# Side-chain changes in a minibinder against an Imperialibacter DUF7793 protein

The target is a DUF7793 domain-containing protein from Imperialibacter.

Target sequence: MIENQYIKIWVEDNIMFGYYKVDEVSLEVANHMITTRVEACGEKTYPFLGDVSSVKTITKDARSAFAEGEGIKNMNACALVVGSPVNRLLGNFFLSVSKPTIPTRLFTSQEDALSWLSTFKKEKVD

Starting binder sequence: LNLSPENFEKLEKALEKAGEKINKKEKQGGISEDERDKIIKKALKKVPPKYREVLFNQLKKFFQ

Computed backbone of the complex, before any changes:
Amino acid sequence: MIENQYIKIWVEDNIMFGYYKVDEVSLEVANHMITTRVEACGEKTYPFLGDVSSVKTITKDARSAFAEGEGIKNMNACALVVGSPVNRLLGNFFLSVSKPTIPTRLFTSQEDALSWLSTFKKEKVD
Amino acid sequence: LNLSPENFEKLEKALEKAGEKINKKEKQGGISEDERDKIIKKALKKVPPKYREVLFNQLKKFFQ
Repeated sequence: MIENQYIKIWVEDNIMFGYYKVDEVSLEVANHMITTRVEACGEKTYPFLGDVSSVKTITKDARSAFAEGEGIKNMNACALVVGSPVNRLLGNFFLSVSKPTIPTRLFTSQEDALSWLSTFKKEKVD
Repeated sequence: LNLSPENFEKLEKALEKAGEKINKKEKQGGISEDERDKIIKKALKKVPPKYREVLFNQLKKFFQ
């Protein structure tokens, strides 16, 4: 578990979780969050569940930083938990227009996000 | 926005299809603002008229 003023990060059941602690995400804040996540991953790749329910605004350049490069490094899928159904609807529309390079989707419940992410976990075999 | 869960789901699916269509046309050489807005407005026919302008304006902000 890693926690700083911007993000709390932990791994549970081979999924990386991030709780975003700030309500306004600038590019500078986004870069700190991304660096923290990538350091926590080490050399492993995880499906990522991000709880962004406290986030009110995110700048265009911060969104771009999350969507490519270091922002998706060691991440094979991204589920974001948002605070309202309207925000989910708007966000999923934006994702359908801009299409991230990895599977990405917004949800209003952690349970639904985990169910969707389960299809991206490496299956344990005998 | 005050829709039944069923009507909200229909709107969500319609907007996702609209966004996919916009993405495809952007990749094929671009899309005019008028054609983009027409695609969005067609999806918004899933909601009562009183919500259409508010939602349309919110969706347009993505392109500004």

All structures and binding effects described here are computed estimates, and none has been tested experimentally.

## Leu59→Arg

The starting binder is the initial template, and its Leu59, in helix 3, rests against target Leu90 and Phe93. Bearing Leu59→Arg, the binder is predicted to bind far less strongly. The model finds no reliable placement on the target, probably because a long, charged side chain cannot settle between these nonpolar residues. Leu59 is retained.

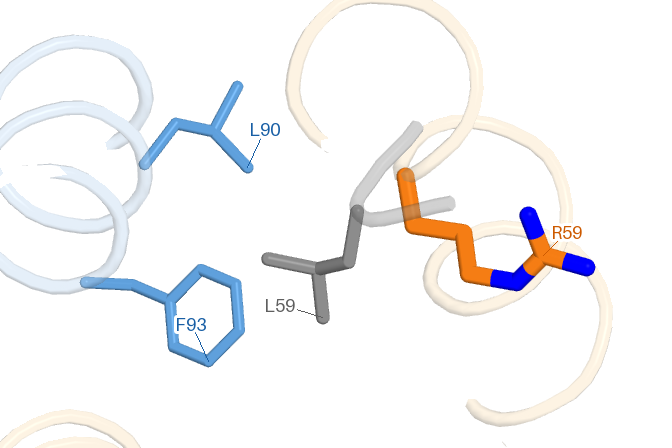
Leu59→Arg laid onto the template's pose, with the old side chain gray, the new one orange and target Leu90 and Phe93 blue. In every panel, a dashed line is a polar contact in that particular model; the text counts only contacts that most of the models share.

## Glu20→Asp

Binder Glu20, in helix 1, forms a salt bridge with target Lys99. The predicted outcome of Glu20→Asp for target engagement is essentially no change. The shorter acid keeps the bridge, and binder Asn23 also meets Lys99, so either length appears adequate. The template keeps Glu20.

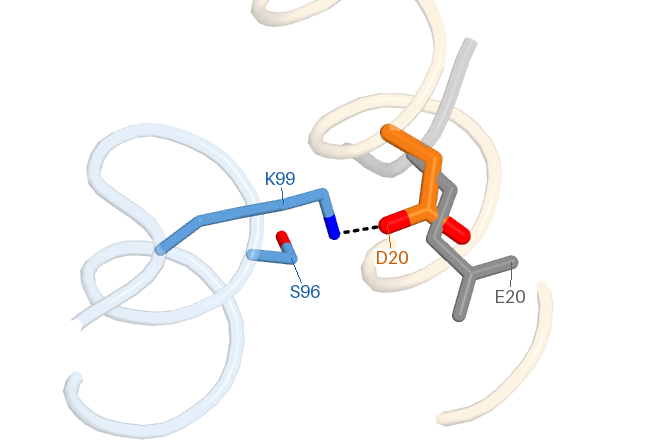
Glu20→Asp with target Ser96 and Lys99.

## Leu11→Glu

Binder Leu11, in helix 1, lies against target Leu89. Relative to the template, predicted affinity decreases following Leu11→Glu. The glutamate only grazes Leu89, while binder Glu12 gains a hydrogen bond to target Asn92. That bond apparently cannot compensate for lost hydrophobic packing, and Leu11 stays.

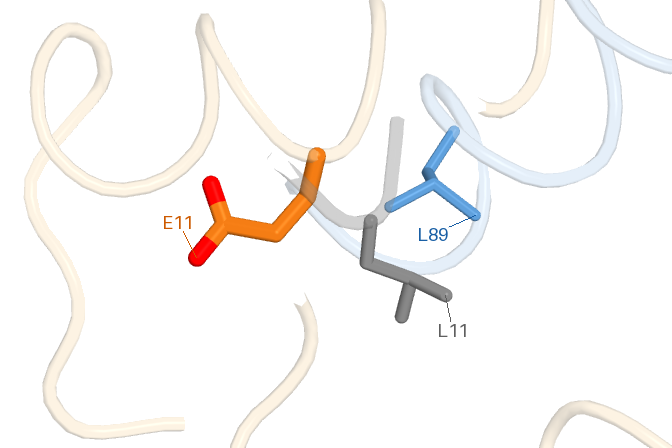
Leu11→Glu with target Leu89.

## Phe62→Val

Binder Phe62, in helix 3, contacts target Phe94 and Val97. With Phe62→Val, the modeled interaction is largely undisturbed. Valine keeps Phe94 and exchanges Val97 for Phe93, suggesting that an aromatic ring is dispensable here. The change is not adopted.

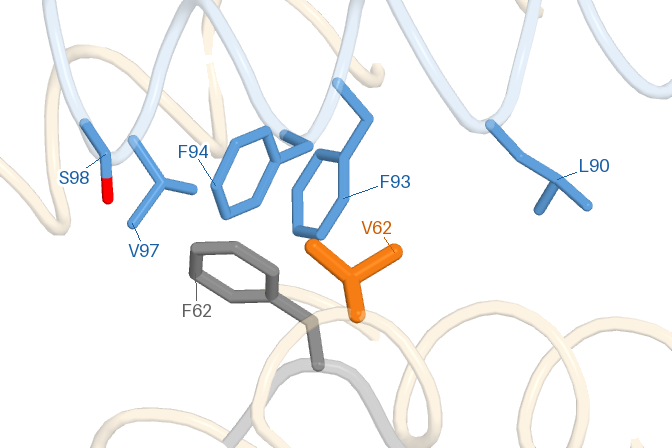
Phe62→Val with target Leu90, Phe93, Phe94 and Val97.

## Leu59→Tyr

Tyrosine replaces binder Leu59, which spans target Leu90 and Phe93. Bearing this substitution, the binder is expected to bind less strongly. Tyr59 holds only Phe93, and the surrounding contacts shift: binder Gln58 leaves Leu90, and binder Glu12 loses its salt bridge to target Arg88, although binder Phe62 and Phe63 gain packing. The ring probably crowds a space suited to leucine, which is retained.

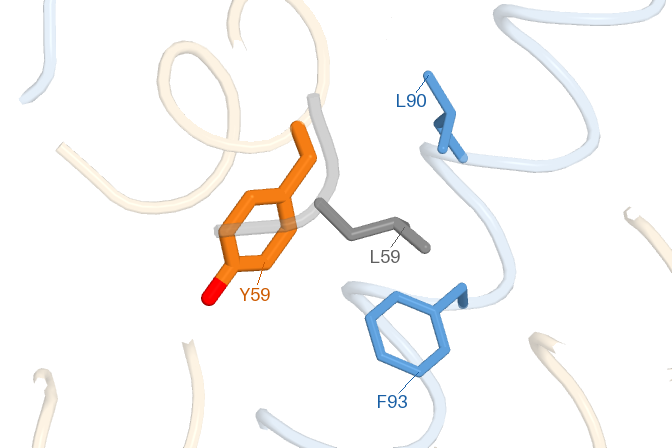
Leu59→Tyr with target Leu90 and Phe93.

## Gly19→Asp

Binder Gly19, in helix 1, makes only glancing contact with target Phe93, Ser96 and Val97. The computed outcome of Gly19→Asp is a large loss of engagement. No dependable bound arrangement emerges. The helix passes close to the target here, so aspartate likely forces both bulk and charge into a narrow, mostly nonpolar gap. The template is unchanged.

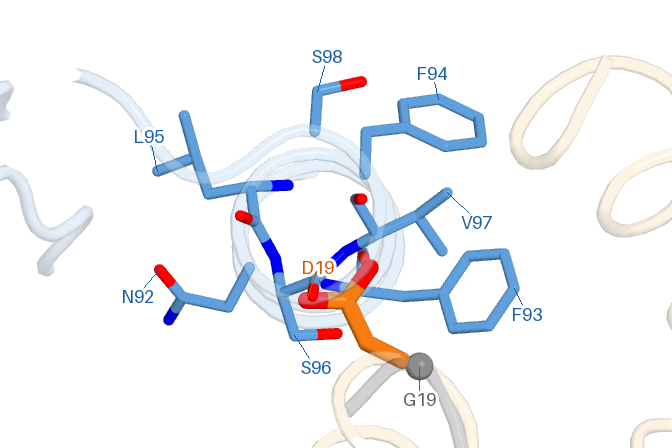
Gly19→Asp laid onto the template's pose, with target residues Asn92 through Ser98.

## Phe62→Leu

Leucine replaces binder Phe62, whose ring lies on target Phe94 and Val97. Predicted affinity increases over that of the template. Leu62 packs against target Leu90, Phe93 and Phe94, and its backbone hydrogen-bonds to target Arg63. Binder Asn23 also gains contact with target Lys99. Leucine plausibly fits this patch better than the rigid ring while reaching farther than valine. This variant becomes the template.

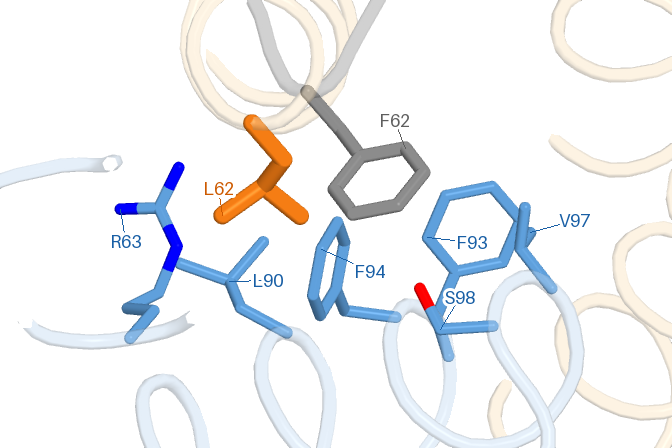
Phe62→Leu with target Arg63, Leu90, Phe93, Phe94 and Val97.

## Glu16→Phe and Ile40→Pro

Binder Glu16, in helix 1, forms a salt bridge with target Arg105 and a backbone hydrogen bond to target Ser96. Binder Ile40, in helix 2, contacts target Phe93. Due to Glu16→Phe and Ile40→Pro together, the predicted interaction is undermined.

Phe16 keeps the backbone bond and lies against target Asn92, Ser96 and Arg105, but cannot form the bridge. Pro40 still meets Phe93, whereas binder Leu62 no longer does. The lost charge pair or proline's tendency to distort helices could be responsible, and neither change is kept.

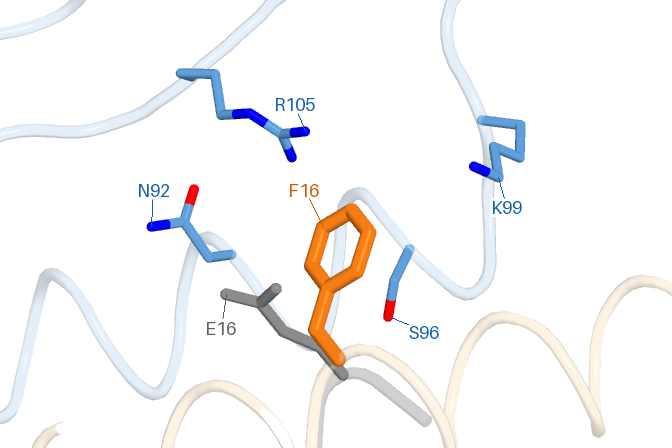
Glu16→Phe with target Asn92, Ser96, Lys99 and Arg105.

## Gly19→Val

Valine replaces binder Gly19, which skims target Phe93, Ser96 and Val97. Bearing Gly19→Val, the binder is predicted to bind much less strongly. Val19 packs against these same residues, but binder Asn23 loses its backbone-directed hydrogen bond and packing at Val97, along with its contact with target Lys99. The branched side chain may wedge the helix away from the target. It is not adopted.

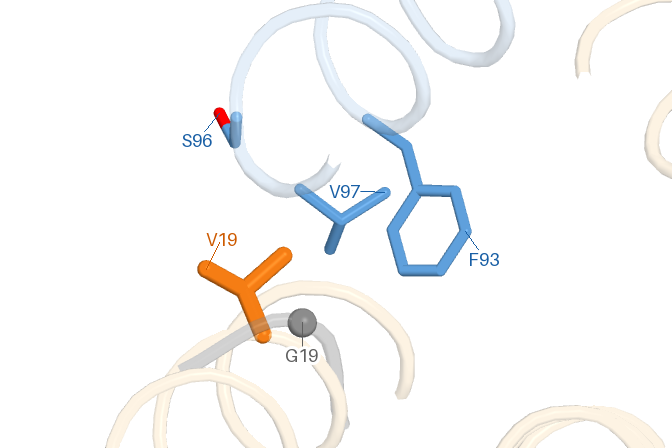
Gly19→Val with target Phe93, Ser96 and Val97, the old binder laid onto the new pose.

## Leu1→Lys and Gln64→Glu

At the binder's termini, Leu1 contacts target Val86, and Gln64 brushes target Lys60 and Arg63. The modeled outcome of Leu1→Lys with Gln64→Glu is a loss of engagement. Lys1 has no persistent target contact, and Glu64 only grazes Lys60, forming no salt bridge. Reduced cover of Val86 is a possible cause, although the effects cannot be separated. Both original residues stay.

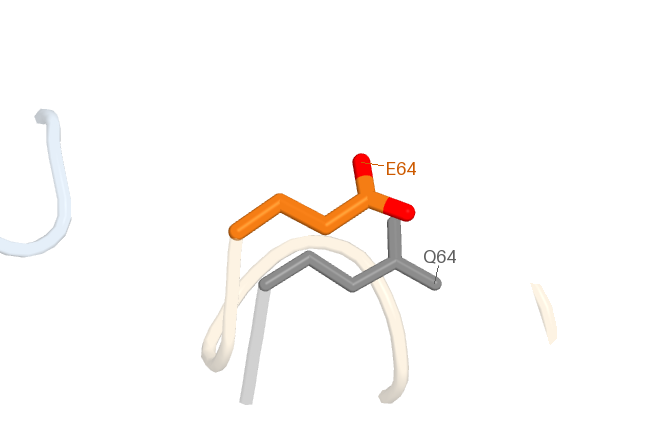
Gln64→Glu, with no target residue near enough to be drawn.

## Gly19→Ala

Alanine replaces binder Gly19, opposite target Phe93, Ser96 and Val97. Following Gly19→Ala, predicted affinity rises relative to the template. Ala19 and binder Ala18 both pack against Phe93, and binder Asn23 moves its hydrogen bond from the backbone of Val97 to that of Ser96. Binder Leu3 takes over target Val86 from Leu1, and the bridge from binder Glu12 to target Arg88 is lost.

A methyl group probably fills a gap too tight for valine or aspartate, and alanine also favors helix formation. Ala19 joins the template.

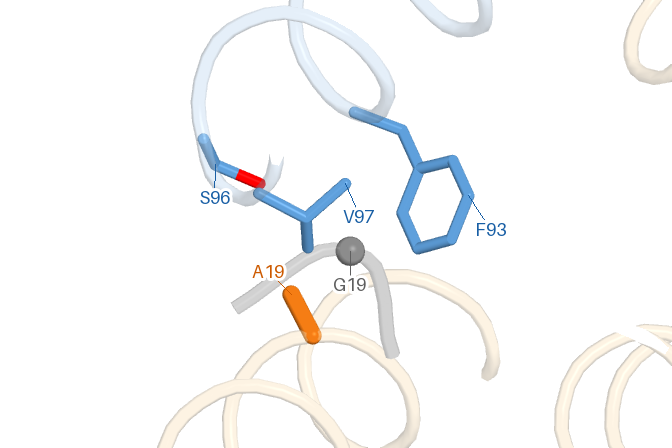
Gly19→Ala with target Phe93, Ser96 and Val97.

## Phe8→Leu and Gln58→Met

Binder Phe8, in helix 1, covers target Pro85, Val86 and Leu89, while binder Gln58, in helix 3, lies against target Leu90. Due to Phe8→Leu and Gln58→Met, the computed interaction is reinforced.

The new residues keep the same partners, and binder Leu3 and Leu15 lose contact with Val86 and Leu89, respectively, so the contacts alone do not explain the gain. Methionine may suit Leu90 better than a polar amide does, but neither change can be credited individually. Both enter the template.

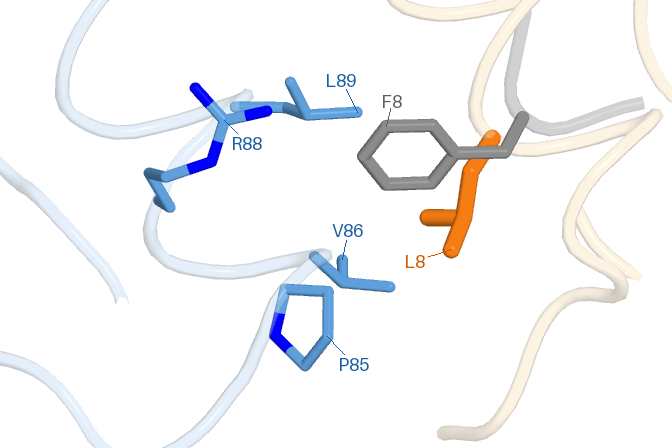
Phe8→Leu with target Pro85, Val86, Arg88 and Leu89.

## Ala18→Glu and Leu62→Ile

Binder Ala18 contacts target Phe93. In the current template, binder Leu62 packs against target Leu90 and Phe94 and bonds through its backbone to target Arg63. Bearing Ala18→Glu and Leu62→Ile, the binder is expected to bind less strongly.

Ile62 preserves the leucine's contacts, whereas Glu18 has no lasting target partner, and binder Leu55 leaves Leu90. A charge beside Phe93 may be unfavorable, but isoleucine's different branching could also contribute. Neither change is carried forward.

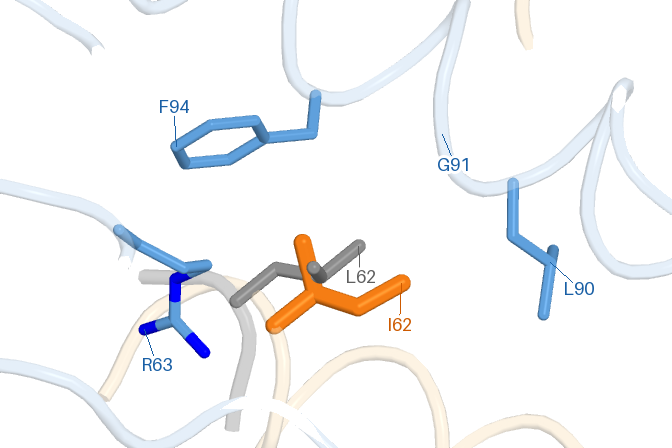
Leu62→Ile with target Arg63, Leu90, Gly91 and Phe94.

## Leu55→Gln

Binder Leu55, in helix 3, sits against target Leu90 in the template. The predicted outcome of Leu55→Gln is a large loss of engagement. Glutamine makes only marginal contact with target Val86 and Leu90, and binder Leu62 also loses Leu90, although binder Leu3 and Leu15 regain their packing. The polar amide likely disrupts the hydrophobic cluster around Leu90. Leu55 is retained.

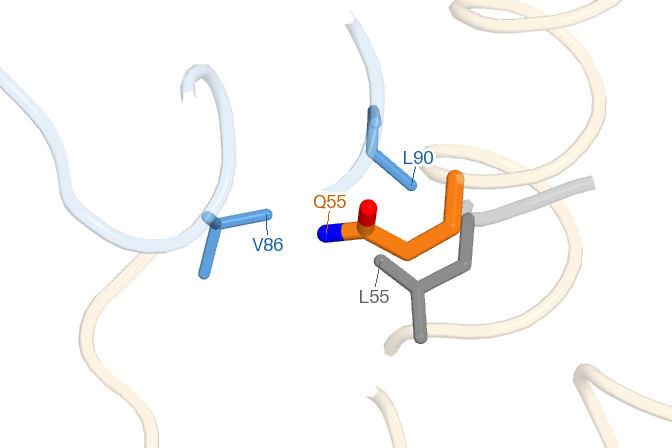
Leu55→Gln with target Val86 and Leu90.

## Lys25→Met

Binder Lys25, in helix 1, has no persistent contact with the target. Predicted affinity following Lys25→Met stays near that of the template. Methionine finds no partner either, consistent with a position outside the interface. Lys25 stays.

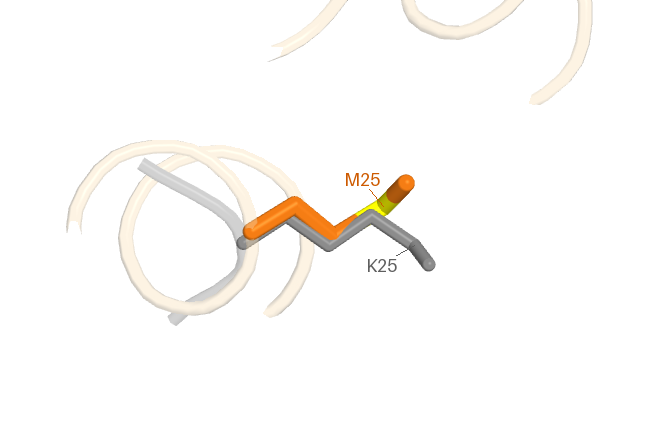
Lys25→Met, with no target residue within drawing distance.

## Glu26→Gln

Binder Glu26, in helix 1, makes no sustained target contact. With Glu26→Gln, the modeled interaction is essentially undisturbed. Gln26 forms a hydrogen bond to the backbone of target Val97, but such a peripheral bond may offer little over bonding to water. The template keeps Glu26.

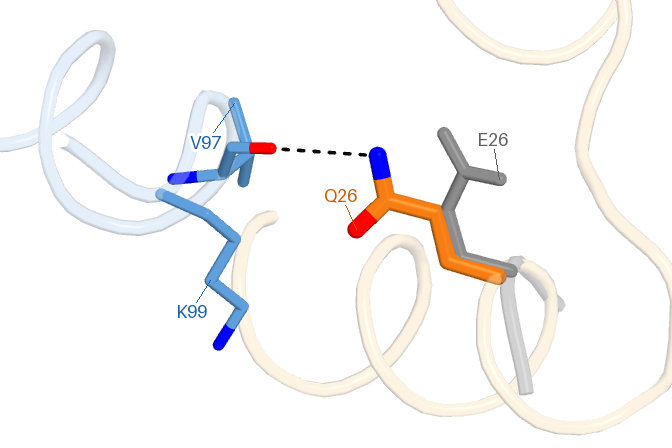
Glu26→Gln with target Val97 and Lys99.

## The resulting design

The best design carries Phe8→Leu, Gly19→Ala, Gln58→Met and Phe62→Leu. It is predicted to bind far better than the starting binder, with a confidently modeled interface.

Final binder sequence: LNLSPENLEKLEKALEKAAEKINKKEKQGGISEDERDKIIKKALKKVPPKYREVLFNMLKKLFQ

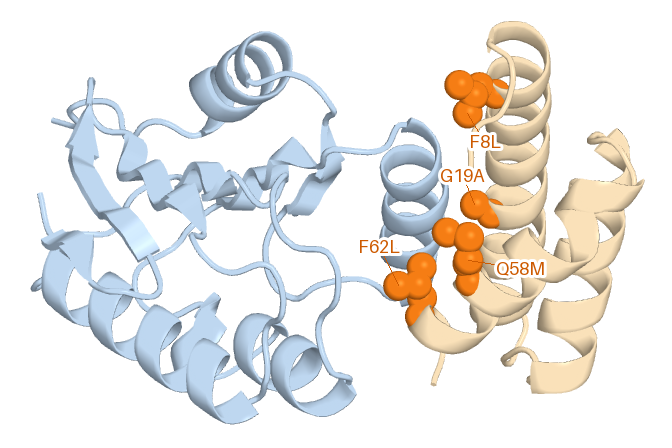
The final complex, with the target pale blue, the binder pale orange and side chains that differ from the start as orange spheres.

## What the predictions favor for this target

The predictions favor close nonpolar packing along the target's helical surface from Pro85 to Val97. Target Phe93 is central, surrounded by binder Leu15, Ala18, Ala19, Ile22, Ile40, Leu59 and Phe63. Binder Leu55, Met58, Leu59 and Leu62 cover target Leu90, and Leu62 and Phe63 meet target Phe94. Binder Leu8 and Leu11 cover target Leu89, with Leu8 extending to Pro85 and Val86.

Size matters alongside hydrophobicity. Among the residues tried, binder position 19 does best with alanine, and positions 11, 55, 59 and 62 with leucine. Leu8 and Met58 are supported only as a pair.

Polar contacts line the edge: in the final model, binder Glu12 again pairs with target Arg88, Asn23 bonds to target Ser96 and Lys99, and the binder's C-terminal backbone bonds to target Lys60 and Arg63. The changes tried at binder positions 20, 25 and 26 make little predicted difference.

The models disfavor charged or polar side chains at binder positions 11, 55 and 59, an aromatic residue such as tyrosine at 59, and side chains as large as valine or aspartate at 19. An added contact appears useful only when the neighboring packing can accommodate it.